The target is an XRE family transcriptional regulator from Enterobacteriaceae, possibly a single domain of it: MNKHTLTRISEEAFNELARIKQTTNLPHQTVMQLAIAKEVTESDLLKYPVSKGRKHIRITQDALDTLKGLNNFKIDIARLLSIKIRKLSLEV

The starting design is an antibody Fv: VH: QVQLVQSGAEVKKPGASVKVSCKASGYPSLLDSIHWVRQAPGQGLEWMGRIFINYDVIKYAPRLQDRVTMTRDTSTSTVYMELSSLRSEDTAVYYCARSLGDNGFQYWGQGTTVTVSS VL: DVVMTQSPLSLPVTLGQPASISCKSSQSYEHSENDNLLHWFQQRPGQSPRRLIYKVSNRSSGVPDRFSGSGSGTDFTLKISRVEAEDVGVYYCMQRVRALYTFGQGTRLEIK

Residues are numbered sequentially along each chain, not by an antibody scheme, and binder residues are marked VH or VL. All structures and outcomes here come from computational prediction and assessment of the interface, not from measurement.

The site is mostly helical. On one side, VH Leu31 rests against target Leu34, Ala37 and Lys38, VH Tyr55 against Leu26, Thr30 and Leu34, and VH Val57 against Thr24. Near the target's C-terminus, Leu90 meets VL Glu33 and VL Arg98 and shares a backbone hydrogen bond with VL Ala99. Target Glu91 lies against VH Phe52 and VL Ala99, and its backbone accepts a hydrogen bond from VH Arg50. Two target loop residues form salt bridges: Lys38 with VH Asp102, and Glu39 with VL Lys55.

## Candidate 1: VH 30

With tyrosine in place of VH Leu30, the modelled interaction gets much weaker. This CDR-H1 leucine only grazes target Gln33, Leu34 and Ala37, and the tyrosine variant cannot be placed reliably. The ring may need more room than the helix surface leaves.

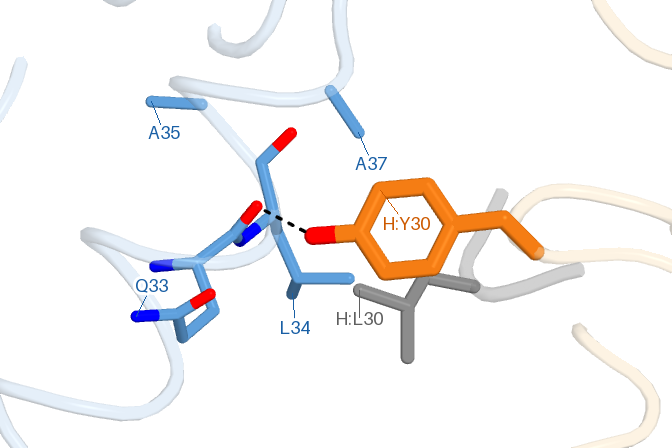
Tyrosine (orange) in place of VH Leu30 (gray), with target Gln33, Leu34, Ala35 and Ala37 in blue. The close-ups each come from a single predicted structure, whose polar contacts are dashed; the text counts only contacts that most of the models share.

## Candidate 2: VH 31

Tryptophan in place of VH Leu31 leaves the predicted strength about the same. The ring keeps target Leu34 and Lys38 and exchanges Ala37 for Leu88. Salt bridges appear from VH Arg50 to target Glu91 and from VL Arg98 to target Glu16, and VL Arg96 hydrogen-bonds to the target's Leu90 backbone. Meanwhile VH Tyr55 loses target Thr30, VH Val57 loses Thr24, and VH Asp102 loses its bridge to Lys38. The gains and losses appear to cancel, and the start remains the running best.

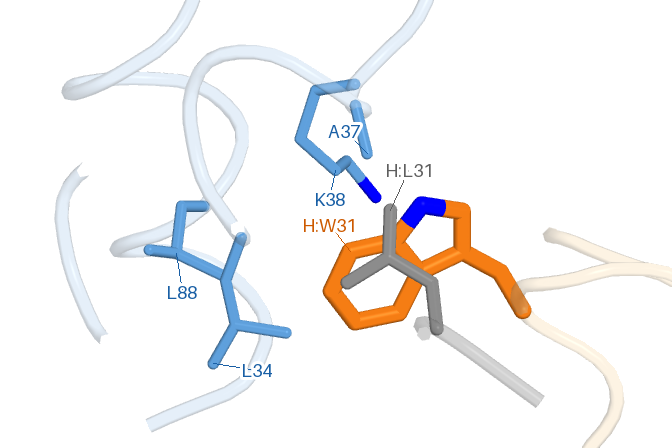
Tryptophan in place of VH Leu31, with target Leu34, Ala37, Lys38 and Leu88.

## Candidate 3: VH 102

Glutamate in place of VH Asp102 is expected to give a much weaker binder. The CDR-H3 aspartate pairs with target Lys38 while sitting near the like charge of Glu91. With glutamate, the binding arrangement is uncertain. Since the charge is unchanged, the extra length is the likely problem.

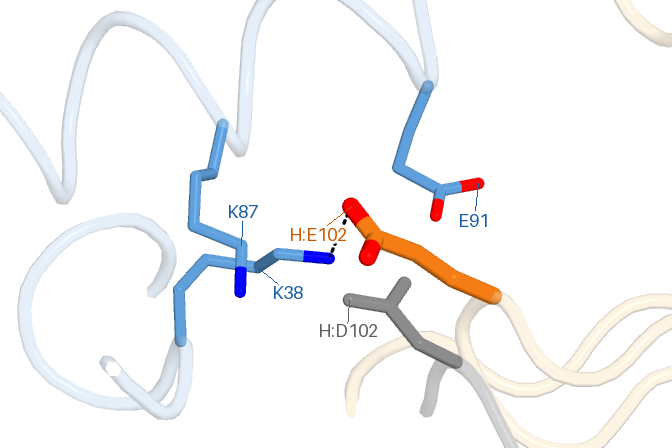
Glutamate in place of VH Asp102, with target Lys38, Lys87 and Glu91.

## Candidate 4: VL 98

Leucine in place of VL Arg98 weakens the modelled interaction sharply. The CDR-L3 arginine lies against target Leu90, close to positively charged Arg19. Leucine removes that possible repulsion, yet no dependable complex emerges, so arginine's reach or polarity may be worth more than the repulsion costs.

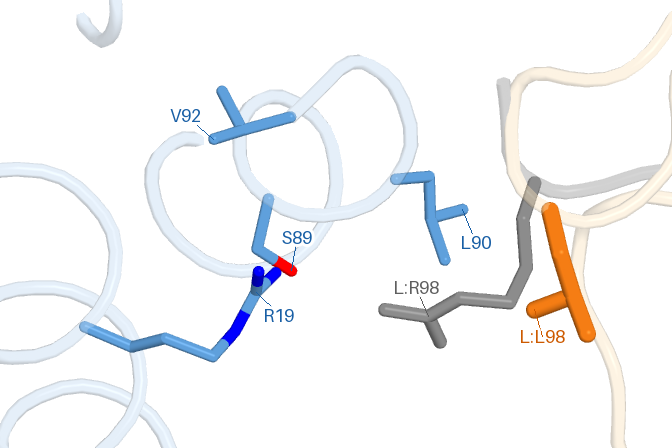
Leucine in place of VL Arg98, overlaid on the earlier pose, with target Arg19, Ser89, Leu90 and Val92.

## Candidate 5: VH 31

The candidate with serine in place of VH Leu31 is expected to be a far weaker binder. Leucine covers target Leu34, Ala37 and Lys38, whereas the serine variant has no well-defined position. A small polar group probably leaves this patch uncovered.

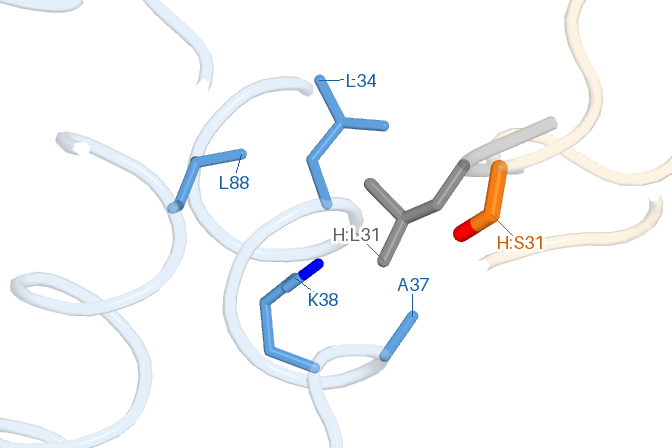
Serine in place of VH Leu31, with target Leu34, Ala37, Lys38 and Leu88.

## Candidate 6: VH 31

With histidine in place of VH Leu31, the modelled interaction gets weaker, though less severely than with serine. Leucine's contacts with target Leu34, Ala37 and Lys38 give way to an uncertain fit. Histidine supplies bulk, but may be too polar for this surface.

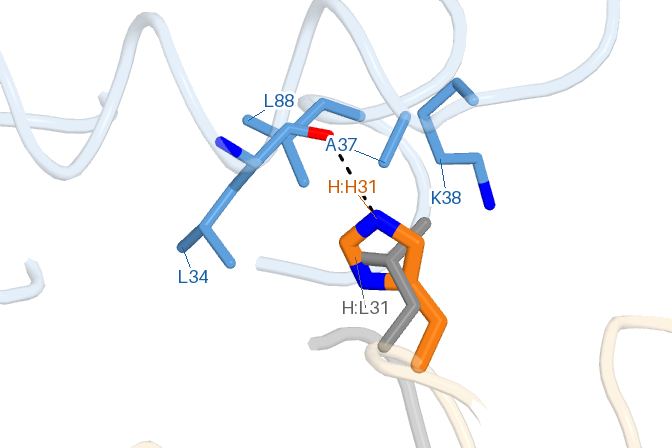
Histidine in place of VH Leu31, with target Leu34, Ala37, Lys38 and Leu88.

## Candidate 7: VH 31

Proline in place of VH Leu31 makes the predicted interaction much weaker. The resulting complex is too doubtful to read contacts from. Proline may lack leucine's reach toward target Leu34, Ala37 and Lys38, and its constrained backbone could also reshape CDR-H1.

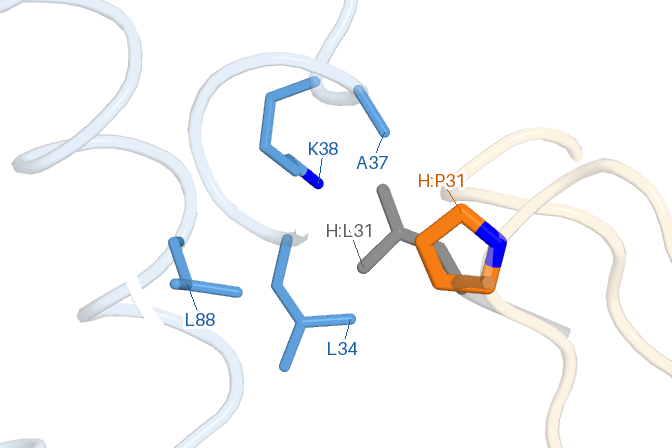
Proline in place of VH Leu31, overlaid on the earlier pose, with target Leu34, Ala37, Lys38 and Leu88.

## Candidate 8: VH 30

With isoleucine in place of VH Leu30, the modelled interaction gets stronger. Where leucine only skims target Gln33, Leu34 and Ala37, isoleucine settles against Gln33 and Leu34. The two are the same size, which suggests that branching nearer the backbone suits this helix face. This candidate becomes the running best.

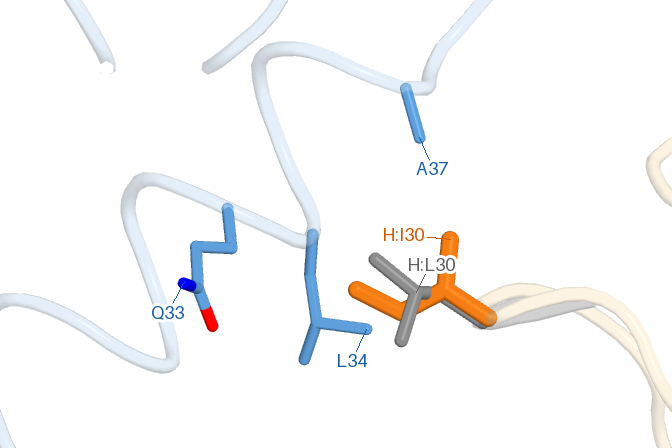
Isoleucine in place of VH Leu30, with target Gln33, Leu34 and Ala37.

## Candidate 9: VH 50

Histidine in place of VH Arg50 is expected to make a much weaker binder than the new running best. The CDR-H2 arginine donates a hydrogen bond to the backbone of target Glu91, while the variant finds no convincing orientation. Shorter and mostly neutral, histidine probably cannot do the same job.

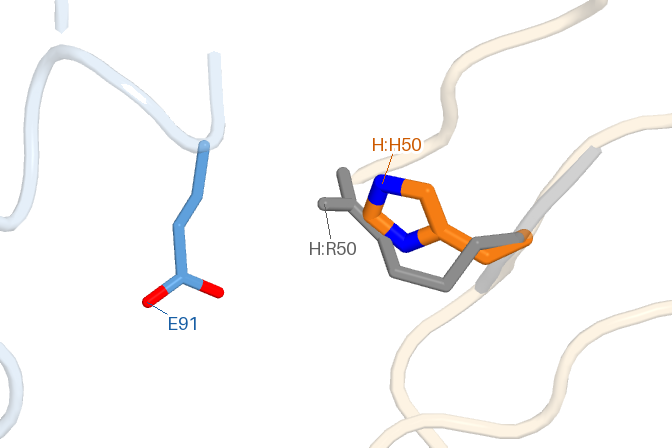
Histidine in place of VH Arg50, overlaid on the earlier pose, with target Glu91.

## Candidate 10: VL 36

Aspartate in place of VL Asn36 strengthens the modelled interaction. The CDR-L1 asparagine brushes target Ser43, and the aspartate has no consistent partner on the target, so direct contacts do not explain the gain. Longer-range charge attraction is one possibility. The mutation joins VH Ile30 in the running best.

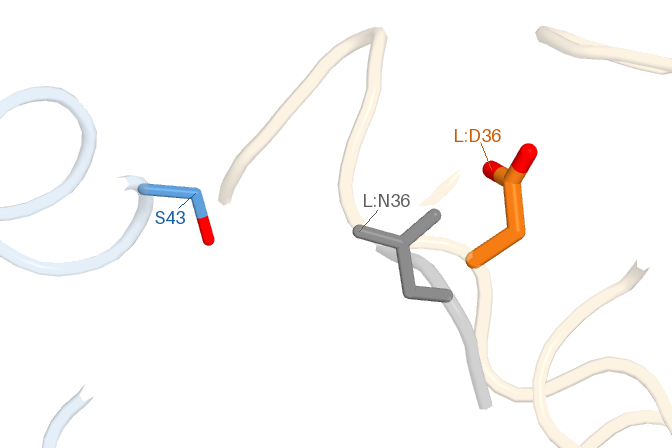
Aspartate in place of VL Asn36, with target Ser43.

## Candidate 11: VH 31

With glutamate in place of VH Leu31, predicted binding becomes far weaker. No trustworthy arrangement replaces leucine's fit against target Leu34, Ala37 and Lys38. Although the lysine offers an opposite charge, burying a carboxylate against its nonpolar neighbours is probably too costly.

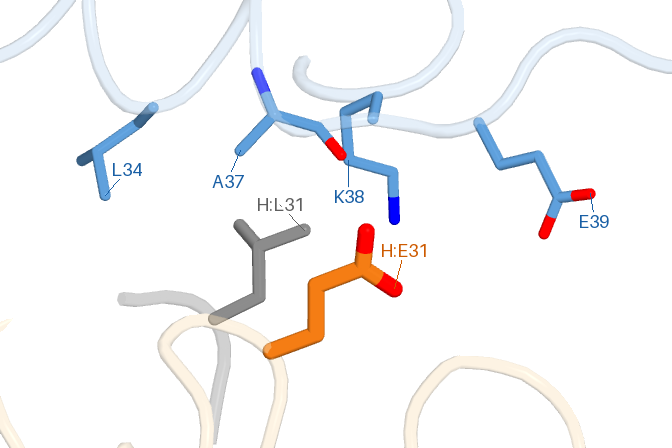
Glutamate in place of VH Leu31, with target Leu34, Ala37, Lys38 and Glu39.

## Candidate 12: VL 31

Glutamine in place of VL His31 leaves the modelled interaction essentially unchanged. Neither side chain keeps a lasting hold on the target, which may explain the tolerance at this CDR-L1 position. Elsewhere, VH Phe52 loses a contact it has with target Leu34 in the running best. The mutation is not carried forward.

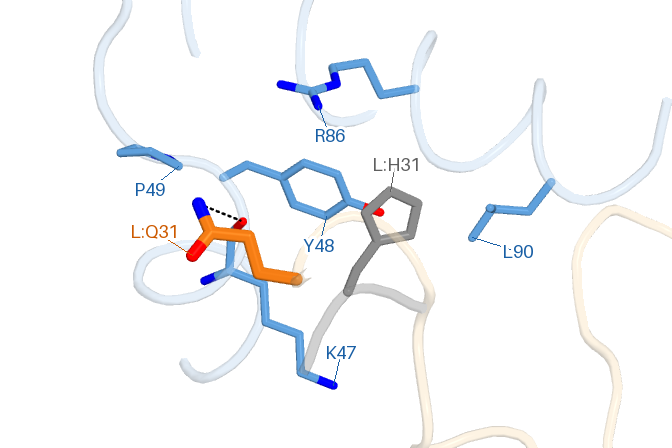
Glutamine in place of VL His31, with target Lys47, Tyr48, Pro49, Arg86 and Leu90.

## Candidate 13: VH 59

The candidate with tyrosine in place of VH Lys59 is expected to be a much weaker binder. This CDR-H2 lysine makes only a glancing contact with target Val92, and the variant's placement is unresolved. So light a contact does not explain the drop, though lost charge or added bulk could contribute.

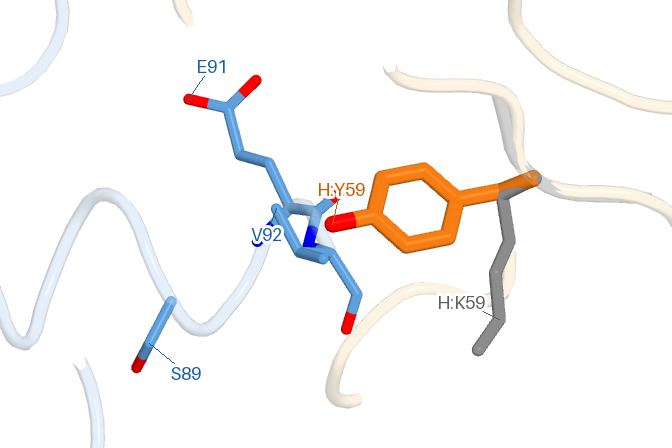
Tyrosine in place of VH Lys59, overlaid on the earlier pose, with target Ser89, Glu91 and Val92.

## Candidate 14: VH 50

Glutamate in place of VH Arg50 greatly weakens the modelled interaction. In the running best, arginine lies along target Glu91 and hydrogen-bonds to its backbone; with glutamate, the complex is poorly defined. As with histidine, losing the long, positive donor is the likely cause, and here repulsion from Glu91 may add to it.

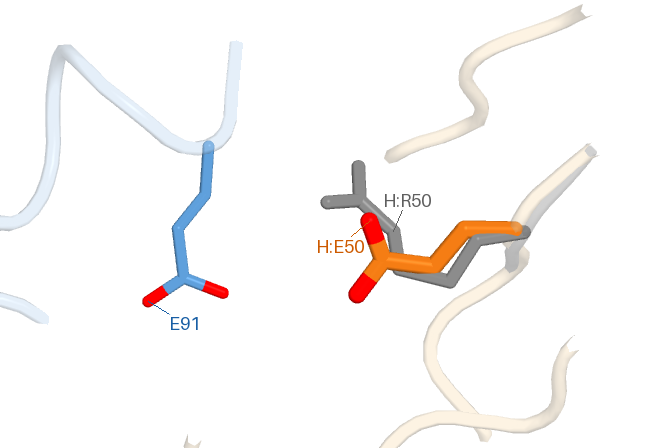
Glutamate in place of VH Arg50, overlaid on the earlier pose, with target Glu91.

## Candidate 15: VH 30

With tryptophan in place of VH Ile30, the computed interaction gets much weaker. Isoleucine fits against target Gln33 and Leu34, but the tryptophan variant cannot be positioned with confidence. Together with the tyrosine result, this suggests too little space for a large aromatic ring.

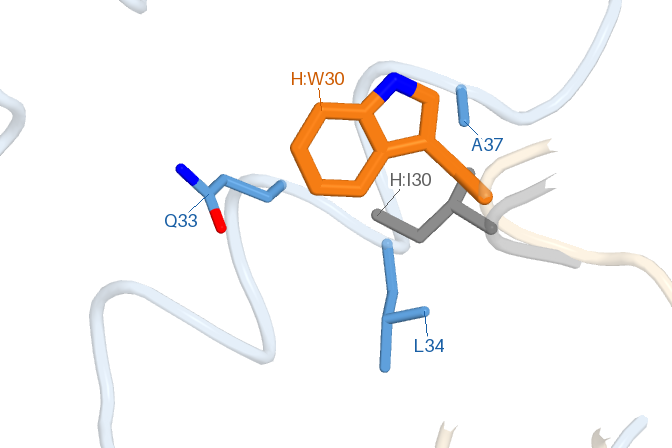
Tryptophan in place of VH Ile30, with target Gln33, Leu34 and Ala37.

## Candidate 16: VH 57

Isoleucine in place of VH Val57 is expected to give a stronger binder. In the running best, this CDR-H2 valine makes only faint contact with target Thr24, Leu26, Leu34, Glu91 and Val92. Isoleucine, larger by one carbon, sits against Leu26. VL Arg96 also gains a salt bridge with target Glu91, while VH Phe52 loses target Leu34. The closer nonpolar fit and the new bridge may both help, and the mutation is kept.

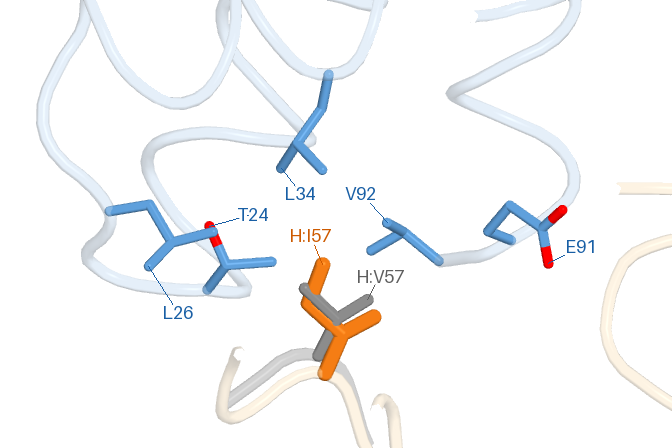
Isoleucine in place of VH Val57, with target Thr24, Leu26, Leu34, Glu91 and Val92.

## The final design

Candidate 16 is the best overall: VH: QVQLVQSGAEVKKPGASVKVSCKASGYPSILDSIHWVRQAPGQGLEWMGRIFINYDIIKYAPRLQDRVTMTRDTSTSTVYMELSSLRSEDTAVYYCARSLGDNGFQYWGQGTTVTVSS VL: DVVMTQSPLSLPVTLGQPASISCKSSQSYEHSENDDLLHWFQQRPGQSPRRLIYKVSNRSSGVPDRFSGSGSGTDFTLKISRVEAEDVGVYYCMQRVRALYTFGQGTRLEIK

It carries VH Ile30, VH Ile57 and VL Asp36, and is expected to be a much stronger binder than the start. In its confidently predicted interface, VH Ile30 also reaches target Ala37, and VH Asp102 pairs with both target Lys38 and Lys87. VL Asp36 forms a salt bridge with target Lys47, a contact not established when that mutation first enters.

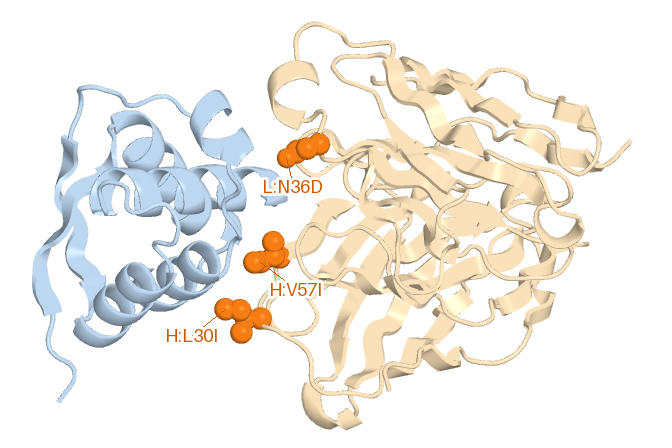
The whole final complex, with the target pale blue, the binder pale orange and the side chains that differ from the start as orange spheres.

## What this target wants

Over target Leu26 and the helix bearing Gln33, Leu34 and Ala37, the predictions favor nonpolar side chains of well-matched shape. Isoleucine is preferred at VH 30 and VH 57, with VH Tyr55 covering target Thr30 and Leu34. VH 31 calls for hydrophobic bulk, with leucine and tryptophan about equal.

Around target Leu90 and Glu91, they favor keeping arginine at VH 50 and VL 98. VH Phe52, VL Arg96 and VL Ala99 also hold this segment, though no candidate varies them. The target's lysines are met by short acidic side chains, aspartate at VH 102 and VL 36, and its Glu39 by VL Lys55.

The predictions argue against large aromatics at VH 30; serine, histidine, proline or glutamate at VH 31; histidine or glutamate at VH 50; and a longer acid at VH 102. They also favor leaving VH Lys59 and VL Arg98 in place: neither a faint contact nor a nearby like charge shows that a residue is free to change.